Interviewer: The target is a phosphoribosyltransferase domain-containing protein from Chloroflexota.

Target sequence: MPHIEKRPEHEAGWSLSYHGNSHTGRLVRASKYEDAGPFALSLVNRTVQLIRTRYPLATIDGIVSVPPTKSGLLVESFARQIAALLDVEYLTVLEKVRITQEQKYLTNWRQKVDNVKEAFCISSPQVVAGRTLLLIDDIYDSGYMLREVGHTLLQAGAKLVYPLTITRTAHSDDQ

Starting minibinder: QLTRRERRRAFLKEAMKLAKEMYRAARENLDEMRREIRRHGGDGGDEEGLEYVNELEREARRDFEELYEELAEKLAKAAQ

Predicted complex (target, then binder):
């Protein structure tokens, strides 16, 4: 499983698979449905198992998801299923306050940083204060999205932020 | 005015409803994949592709039944 490197804004984490290089990844991309397509249910079970084996589940007391950039995979439905199975509270507090482009379509780091800078806010900081959070998103590209969202959560008072994404890009997948 | 028990039950009921919606959406995607395979095929390659989609459908059904049953068990326990 692809590893997500620890940053000042978030802890280490994992992605379930590489984007575009698996049978599952190709079929999800070919799907007309953007909320995980025909494999959403399998991905929920695999993600729950990943969290139980690789994450400090006993310390995680809240799940949040990144709001979508546009019509795409509905990560919230995915995250709510995981929260229900793990008996962890899903928090509806992370909001997008600016239109952004998908990170994978931007070509340089300045564009990627500028795209997400200050794009998010926390509607109820008291809900996240002191919590250890699992942050779920659909794809890990260059990490600037997770760093900006992680920063936003920490500024609102979150204790720790553990990231998880469904897929991540590999260097060869950028071509 | 909902109690903690009532809120937990409502959350689980909503999760079960959502699981059904996700399964329906998965079925619709698989049907579209079959239509695309048939539209671009017309030779022996169609059967391998359709069999693969049928295999994916069996997997999705199994995963749905397991998820739905686990949520139903949690809901039943929340009533105690």
């Amino acid at each position: 499983m692809p590893h997500i490197e620890k940053r000042p804004e978030h802890e280490a984490g994992w992605s379930l698979s590489y984007h575009g290089n698996s049978h599952t990844g190709r079929l999800v991309r070919a799907s007309k449905y953007e909320d995980a397509g025909p494999f959403a249910l399998s991905l929920v079970n695999r993600t729950v198992q990943l969290i139980r084996t690789r994450y400090p589940l006993a310390t995680i007391d809240g799940i949040v998801s990144v709001p979508p950039t546009k019509s795409g995979l509905l990560v919230e439905s995915f995250a709510r299923q995981i929260a229900a199975l793990l008996d962890v509270e899903y928090l509806t507090v992370l909001e997008k306050v600016r239109i952004t482009q998908e990170q994978k379509y931007l070509t340089n780091w300045r564009q990627k940083v500028d795209n997400v800078k200050e794009a998010f806010c926390i509607s109820s900081p008291q809900v996240v204060a002191g919590r250890t959070l699992l942050l779920i998103d659909d794809i890990y590209d260059s990490g600037y999205m997770l760093r900006e969202v992680g920063h936003t959560l920490l500024q609102a008072g979150a204790k720790l932020v553990y990231p998880l994404t469904i897929t991540r890009t590999a260097h060869s997948d950028d071509q | 005015q909902l109690t903690r028990r009532e809120r937990r039950r409502a959350f689980l009921k909503e999760a079960m409803k959502l699981a059904k919606e996700m399964y329906r959406a998965a079925r619709e995607n698989l049907d579209e994949m079959r239509r695309e395979i048939r539209r671009h095929g017309g030779d022996g390659g169609d059967e391998e592709g359709l069999e693969y989609v049928n295999e994916l459908e069996r997997e999705a059904r199994r995963d749905f039944e397991e998820l739905y049953e686990e949520l139903a068990e949690k809901l039943a326990k929340a009533a105690q």

All structures and binding outcomes here are computed predictions, not measurements.

The first trial is N29T/A60Q. Binder N29 rests against target Y33, G37 and P38, while A60 grazes P38 and L41. Is the predicted effect enhancing, neutral or detrimental?

Designer: Strongly enhancing, so this becomes the parent. T29 sits against target P38 and F39, while Q60 reaches F39 and hydrogen-bonds to S42. Binder A26 and L30 also meet F39. Enclosing that aromatic ring probably helps, though neither substitution can be credited alone.

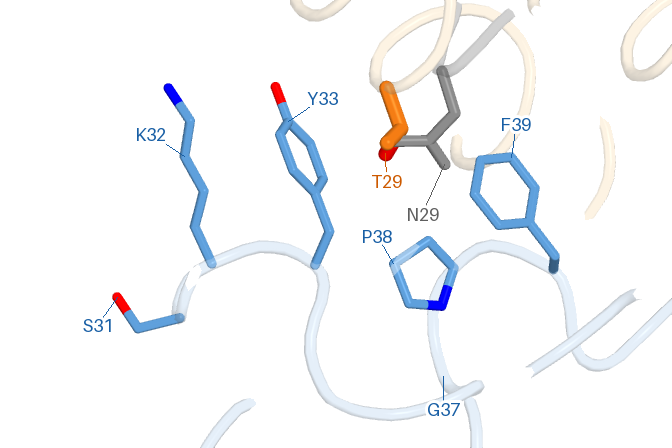
N29T beside target Y33, P38 and F39, with the old side chain gray, the new one orange and target residues blue. In every panel, a dashed line is a polar contact in that particular model; the text goes by what most predictions agree on, which may be fewer bonds.

Interviewer: In E36D/D63S, binder E36 forms a salt bridge with target K32, and D63 touches S42. Will the binder engage more strongly?

Designer: Yes, far more strongly in the model, and both substitutions carry forward. D36 keeps the salt bridge and adds a hydrogen bond to target Y33, while S63 contacts L41 and S42. Binder M33 and I37 now reach target V28. Shorter side chains may let the helices settle closer.

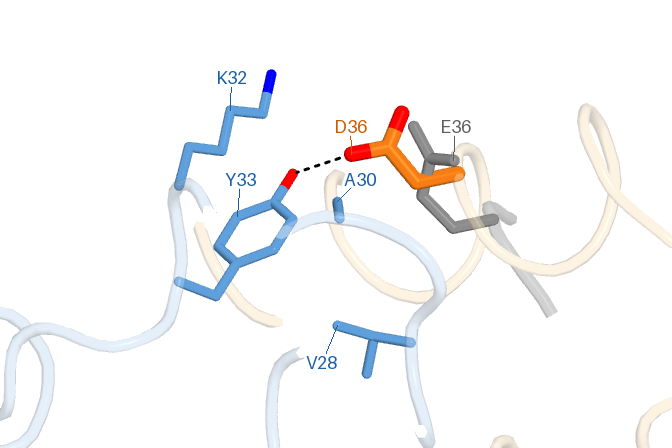
E36D near target K32 and Y33.

Interviewer: Binder M33 lies against target V28, Y33 and F39, and I37 against V28. Is M33I/I37S a downgrade from the parent?

Designer: Yes, a predicted downgrade, so the parent stays. I33 retains only target Y33, and S37 has no lasting contact. Binder contacts with target T24, L27 and R29 also disappear. Uncovering the hydrophobic V28 probably loosens this end of the interface.

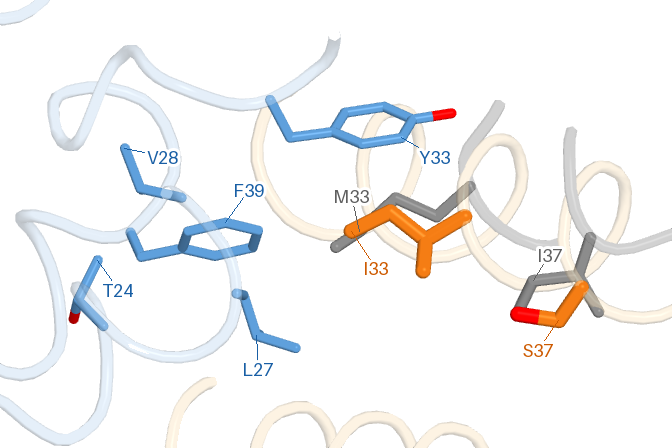
M33I/I37S near target V28, Y33 and F39.

Interviewer: How would you classify F11A/Y23L? Binder F11 contacts target A83, A84 and Y90, and Y23 contacts L41.

Designer: As enhancing in the prediction, making it the new parent. A11 only skims target A84, and L23 keeps L41. Binder R4 now pairs with target D87 and R7 reaches E89, although binder K74 loses its salt bridge to D87. Removing the bulky ring may let the arginines approach, but the leucine could contribute too.

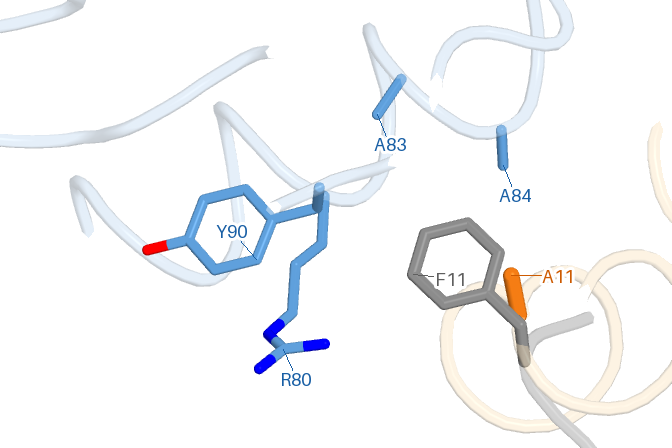
F11A near target A83, A84 and Y90.

Interviewer: Binder A15 makes a backbone hydrogen bond to target Q81, and V53 brushes V28. Does A15D/V53I strengthen engagement?

Designer: No, predicted binding is far weaker, with no reliable placement of the binder. We keep the parent. Aspartate may force a charge into a tight space, though the larger isoleucine could also interfere.

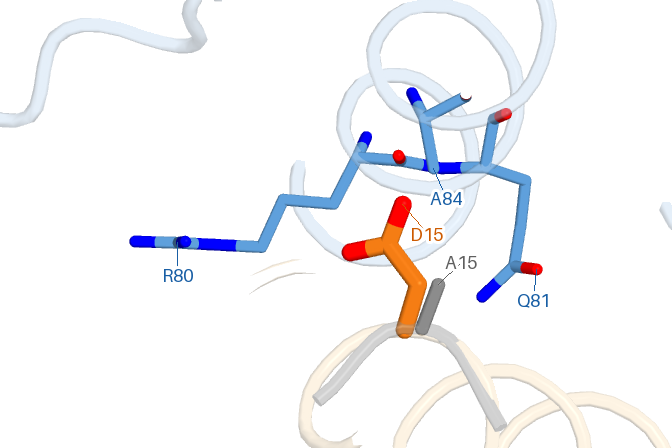
A15D laid onto the parent's pose, near target R80, Q81 and A84.

Interviewer: M33L/L71A changes the binder methionine on target V28, Y33 and F39, and a leucine on target L85. Should we consider it a downgrade?

Designer: Yes, a large one in the model, and it is dropped. L33 keeps target V28 and Y33 but misses F39, while A71 falls away from L85. Binder A26 and E32 lose their hold on target F39 and Y33, respectively. Thinner hydrophobic packing at either site could be responsible.

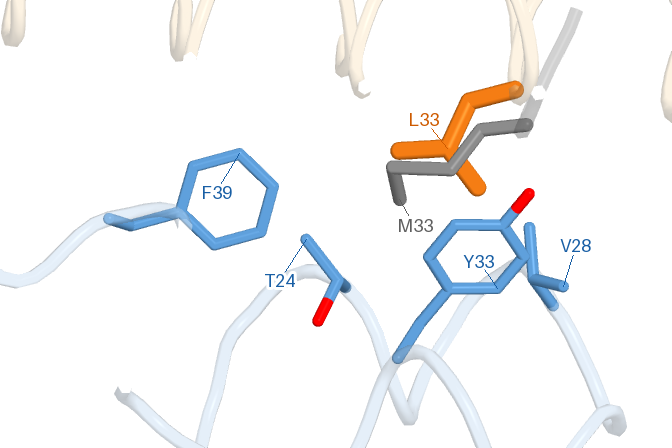
M33L near target V28, Y33 and F39.

Interviewer: Binder R7 forms a salt bridge with target E89, and K74 leans on L85. What is the effect of R7N/K74I?

Designer: Neutral, as computed, so the parent stands. N7 makes no persistent contact, and I74 hardly reaches target L85. These peripheral interactions seem dispensable.

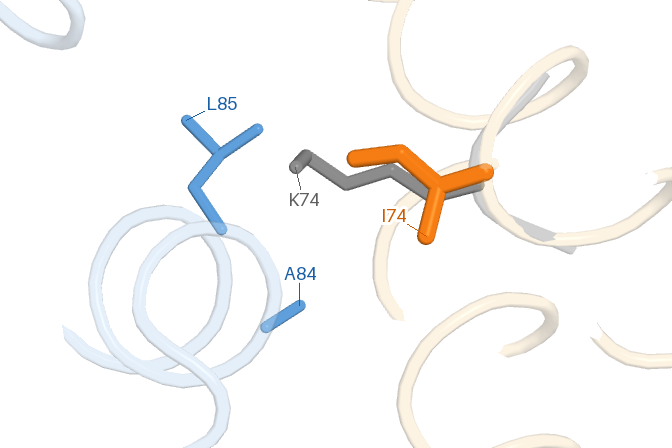
K74I near target A84 and L85.

Interviewer: Binder R4 has a salt bridge and a hydrogen bond with target D87, while D43 sits in a loop without a stable target contact. Will R4K/D43G bind more strongly?

Designer: No, it is expected to bind about as strongly, and is not adopted. Neither new residue holds on to the target, although lysine keeps the positive charge. The R4 salt bridge apparently adds little, perhaps because it is exposed to water.

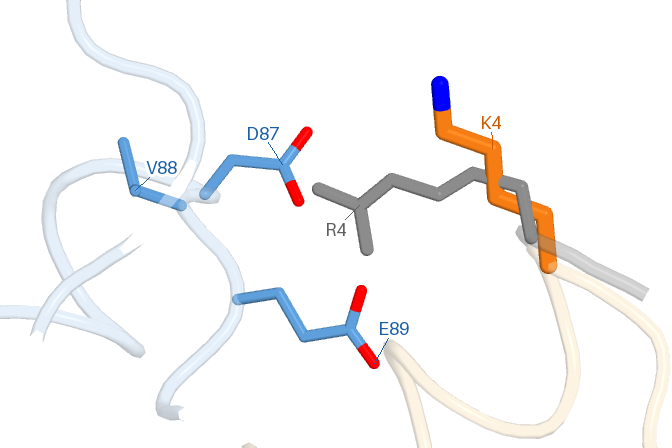
R4K near target D87 and E89.

Interviewer: Is D36W/G41E a step down? Binder D36 bonds to target K32 and Y33, and the loop residue G41 skims R29.

Designer: Yes, the prediction is worse, and the parent remains. W36 rests on target A30, giving up the salt bridge and hydrogen bond, while E41 finds no steady partner. Bulk seems a poor replacement for those polar bonds, though losing a flexible loop glycine may also cost something.

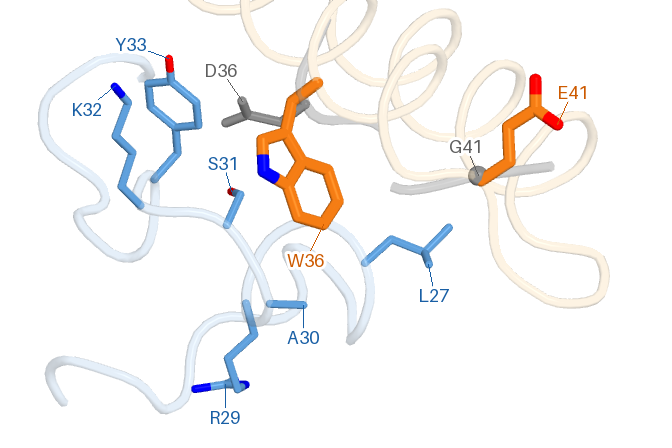
D36W/G41E near target R29, A30, K32 and Y33.

Interviewer: Binder A26 touches target F39, and M33 spans V28, Y33 and F39. Is A26P/M33G enhancing, neutral or detrimental?

Designer: Severely detrimental in the model, so it is set aside. P26 touches target P38 and F39, but G33 offers only a backbone hydrogen bond to Y33. The methionine's packing is gone, and both proline and glycine tend to destabilize helices, so the binder's shape may suffer too.

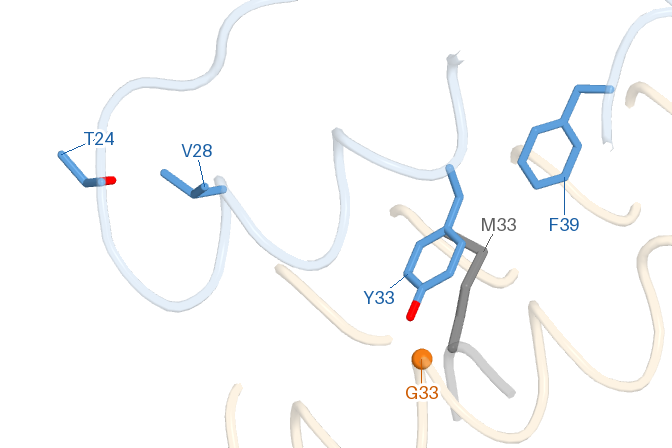
M33G near target V28, Y33 and F39.

Interviewer: Binder E32 pairs with target K32 and contacts Y33, while E59 touches S42. Does E32S/E59D tighten binding?

Designer: No, computed binding is about the same, and the parent is unchanged. S32 loses the salt bridge but hydrogen-bonds to target Y33, and D59 lets go of S42. Binder D36 may be a sufficient partner for the target's lysine.

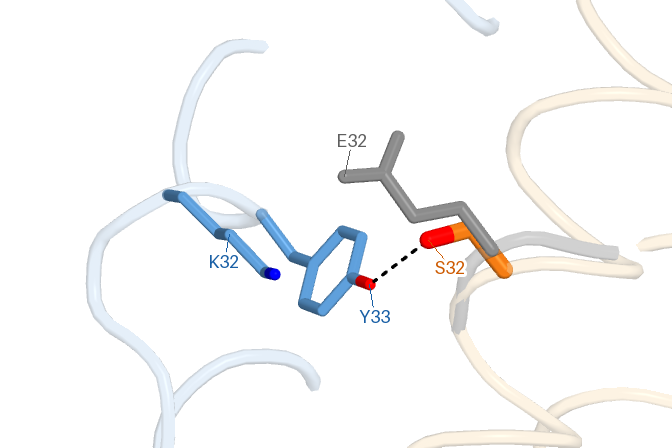
E32S near target K32 and Y33.

Interviewer: Binder L12 makes only glancing contact with target A84, as G41 does with R29. Would L12D/G41A be a downgrade?

Designer: Yes, a steep predicted downgrade, and it is discarded. The model finds no convincing arrangement for the complex. The earlier variant with glutamate at binder position 41 still docked, so I suspect D12, which puts a charge beside the nonpolar target A84 and may weaken the binder's own packing.

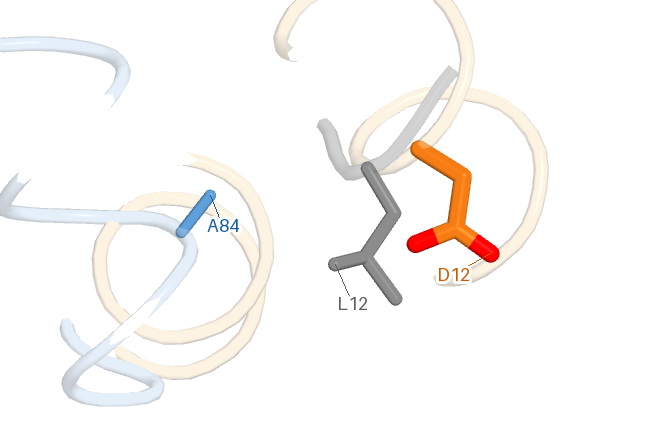
L12D laid onto the parent's pose, near target A84.

Interviewer: Binder M22 nestles among target A40, L41, S77, F78 and Q81, while G45 just brushes R29. How does M22N/G45Y rate?

Designer: Highly detrimental by prediction, so we stay with the parent. N22 touches target L41 and hydrogen-bonds to Q81, but loses the rest of the pocket. Y45 gains no lasting contact. A short polar side chain probably cannot fill this largely hydrophobic site, although the glycine replacement may share the blame.

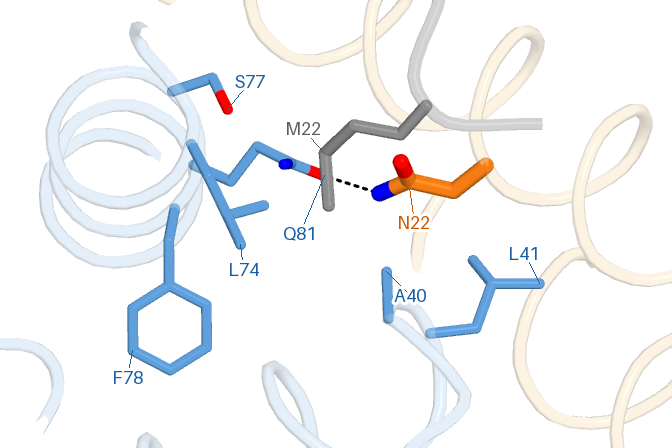
M22N near target A40, L41, S77, F78 and Q81.

Interviewer: M33L/I37V alters both binder residues on target V28, including the methionine that also meets Y33 and F39. Is engagement stronger?

Designer: No, about equal in the model, so the parent holds. L33 contacts target T24, V28 and Y33, and V37 keeps V28. Unlike M33I/I37S, this pair leaves V28 covered. Since leucine is tolerated here, L71A becomes the likelier cause of the earlier M33L/L71A loss.

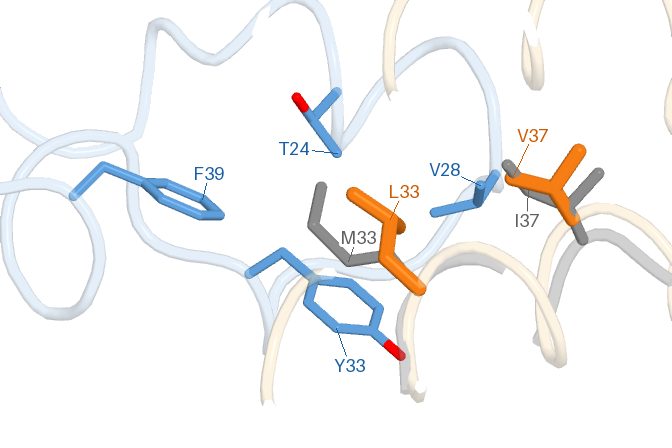
M33L/I37V near target T24, V28 and Y33.

Interviewer: Binder R8 forms a salt bridge with target D87 and hydrogen-bonds to the backbone of A84, while F64 grazes L41. Is R8I/F64V a downgrade?

Designer: Yes, a large predicted one. I8 touches target D87 but can make neither polar bond, and binder R7 loses target E89. V64 contacts target L41. R8 may anchor this end of the helix, though shrinking F64 could also disturb packing between the binder's helices.

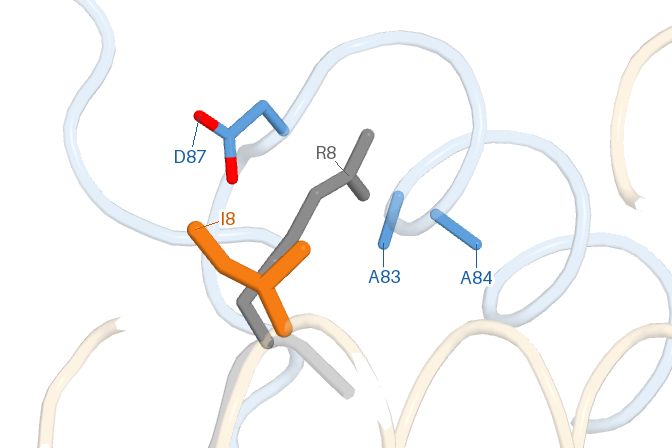
R8I near target A83, A84 and D87.

Interviewer: Which design is best overall?

Designer: The one combining N29T/A60Q, E36D/D63S and F11A/Y23L. It has a confidently modelled interface and is predicted to bind far better than the start.

Final sequence: QLTRRERRRAALKEAMKLAKEMLRAARETLDEMRRDIRRHGGDGGDEEGLEYVNELEREQRRSFEELYEELAEKLAKAAQ

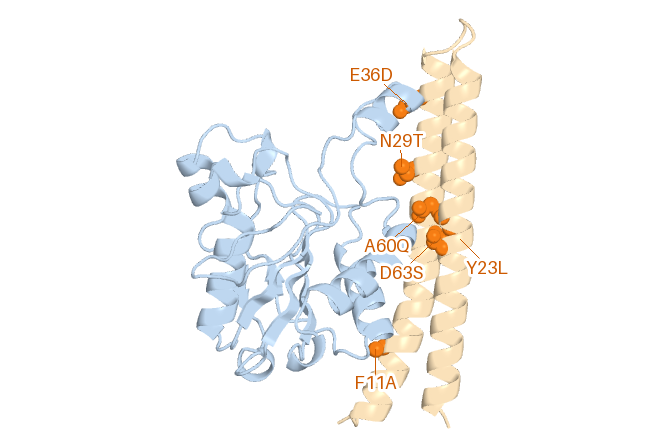
The final complex, with the target pale blue, the binder pale orange and side chains that differ from the start as orange spheres.

Interviewer: What does this target want from a binder?

Designer: The predictions favor hydrophobic coverage: binder M22 in the pocket by target L41 and F78, methionine or leucine at 33 with isoleucine or valine at 37 over target V28, and L71 against target L85. They also favor binder T29 and Q60 around target F39, small residues at 11 and 63, and leucine at 23.

Among charged residues, binder D36 facing target K32 and Y33, and R8 facing target D87, look worth keeping, whereas binder positions 4, 7, 32, 59 and 74 appear tolerant. The predictions discourage aspartate at binder 12 or 15, tryptophan at 36, short polar replacements at 22 or 37, and proline or glycine midway along the first helix. Because substitutions came in pairs, each single-position preference remains an inference.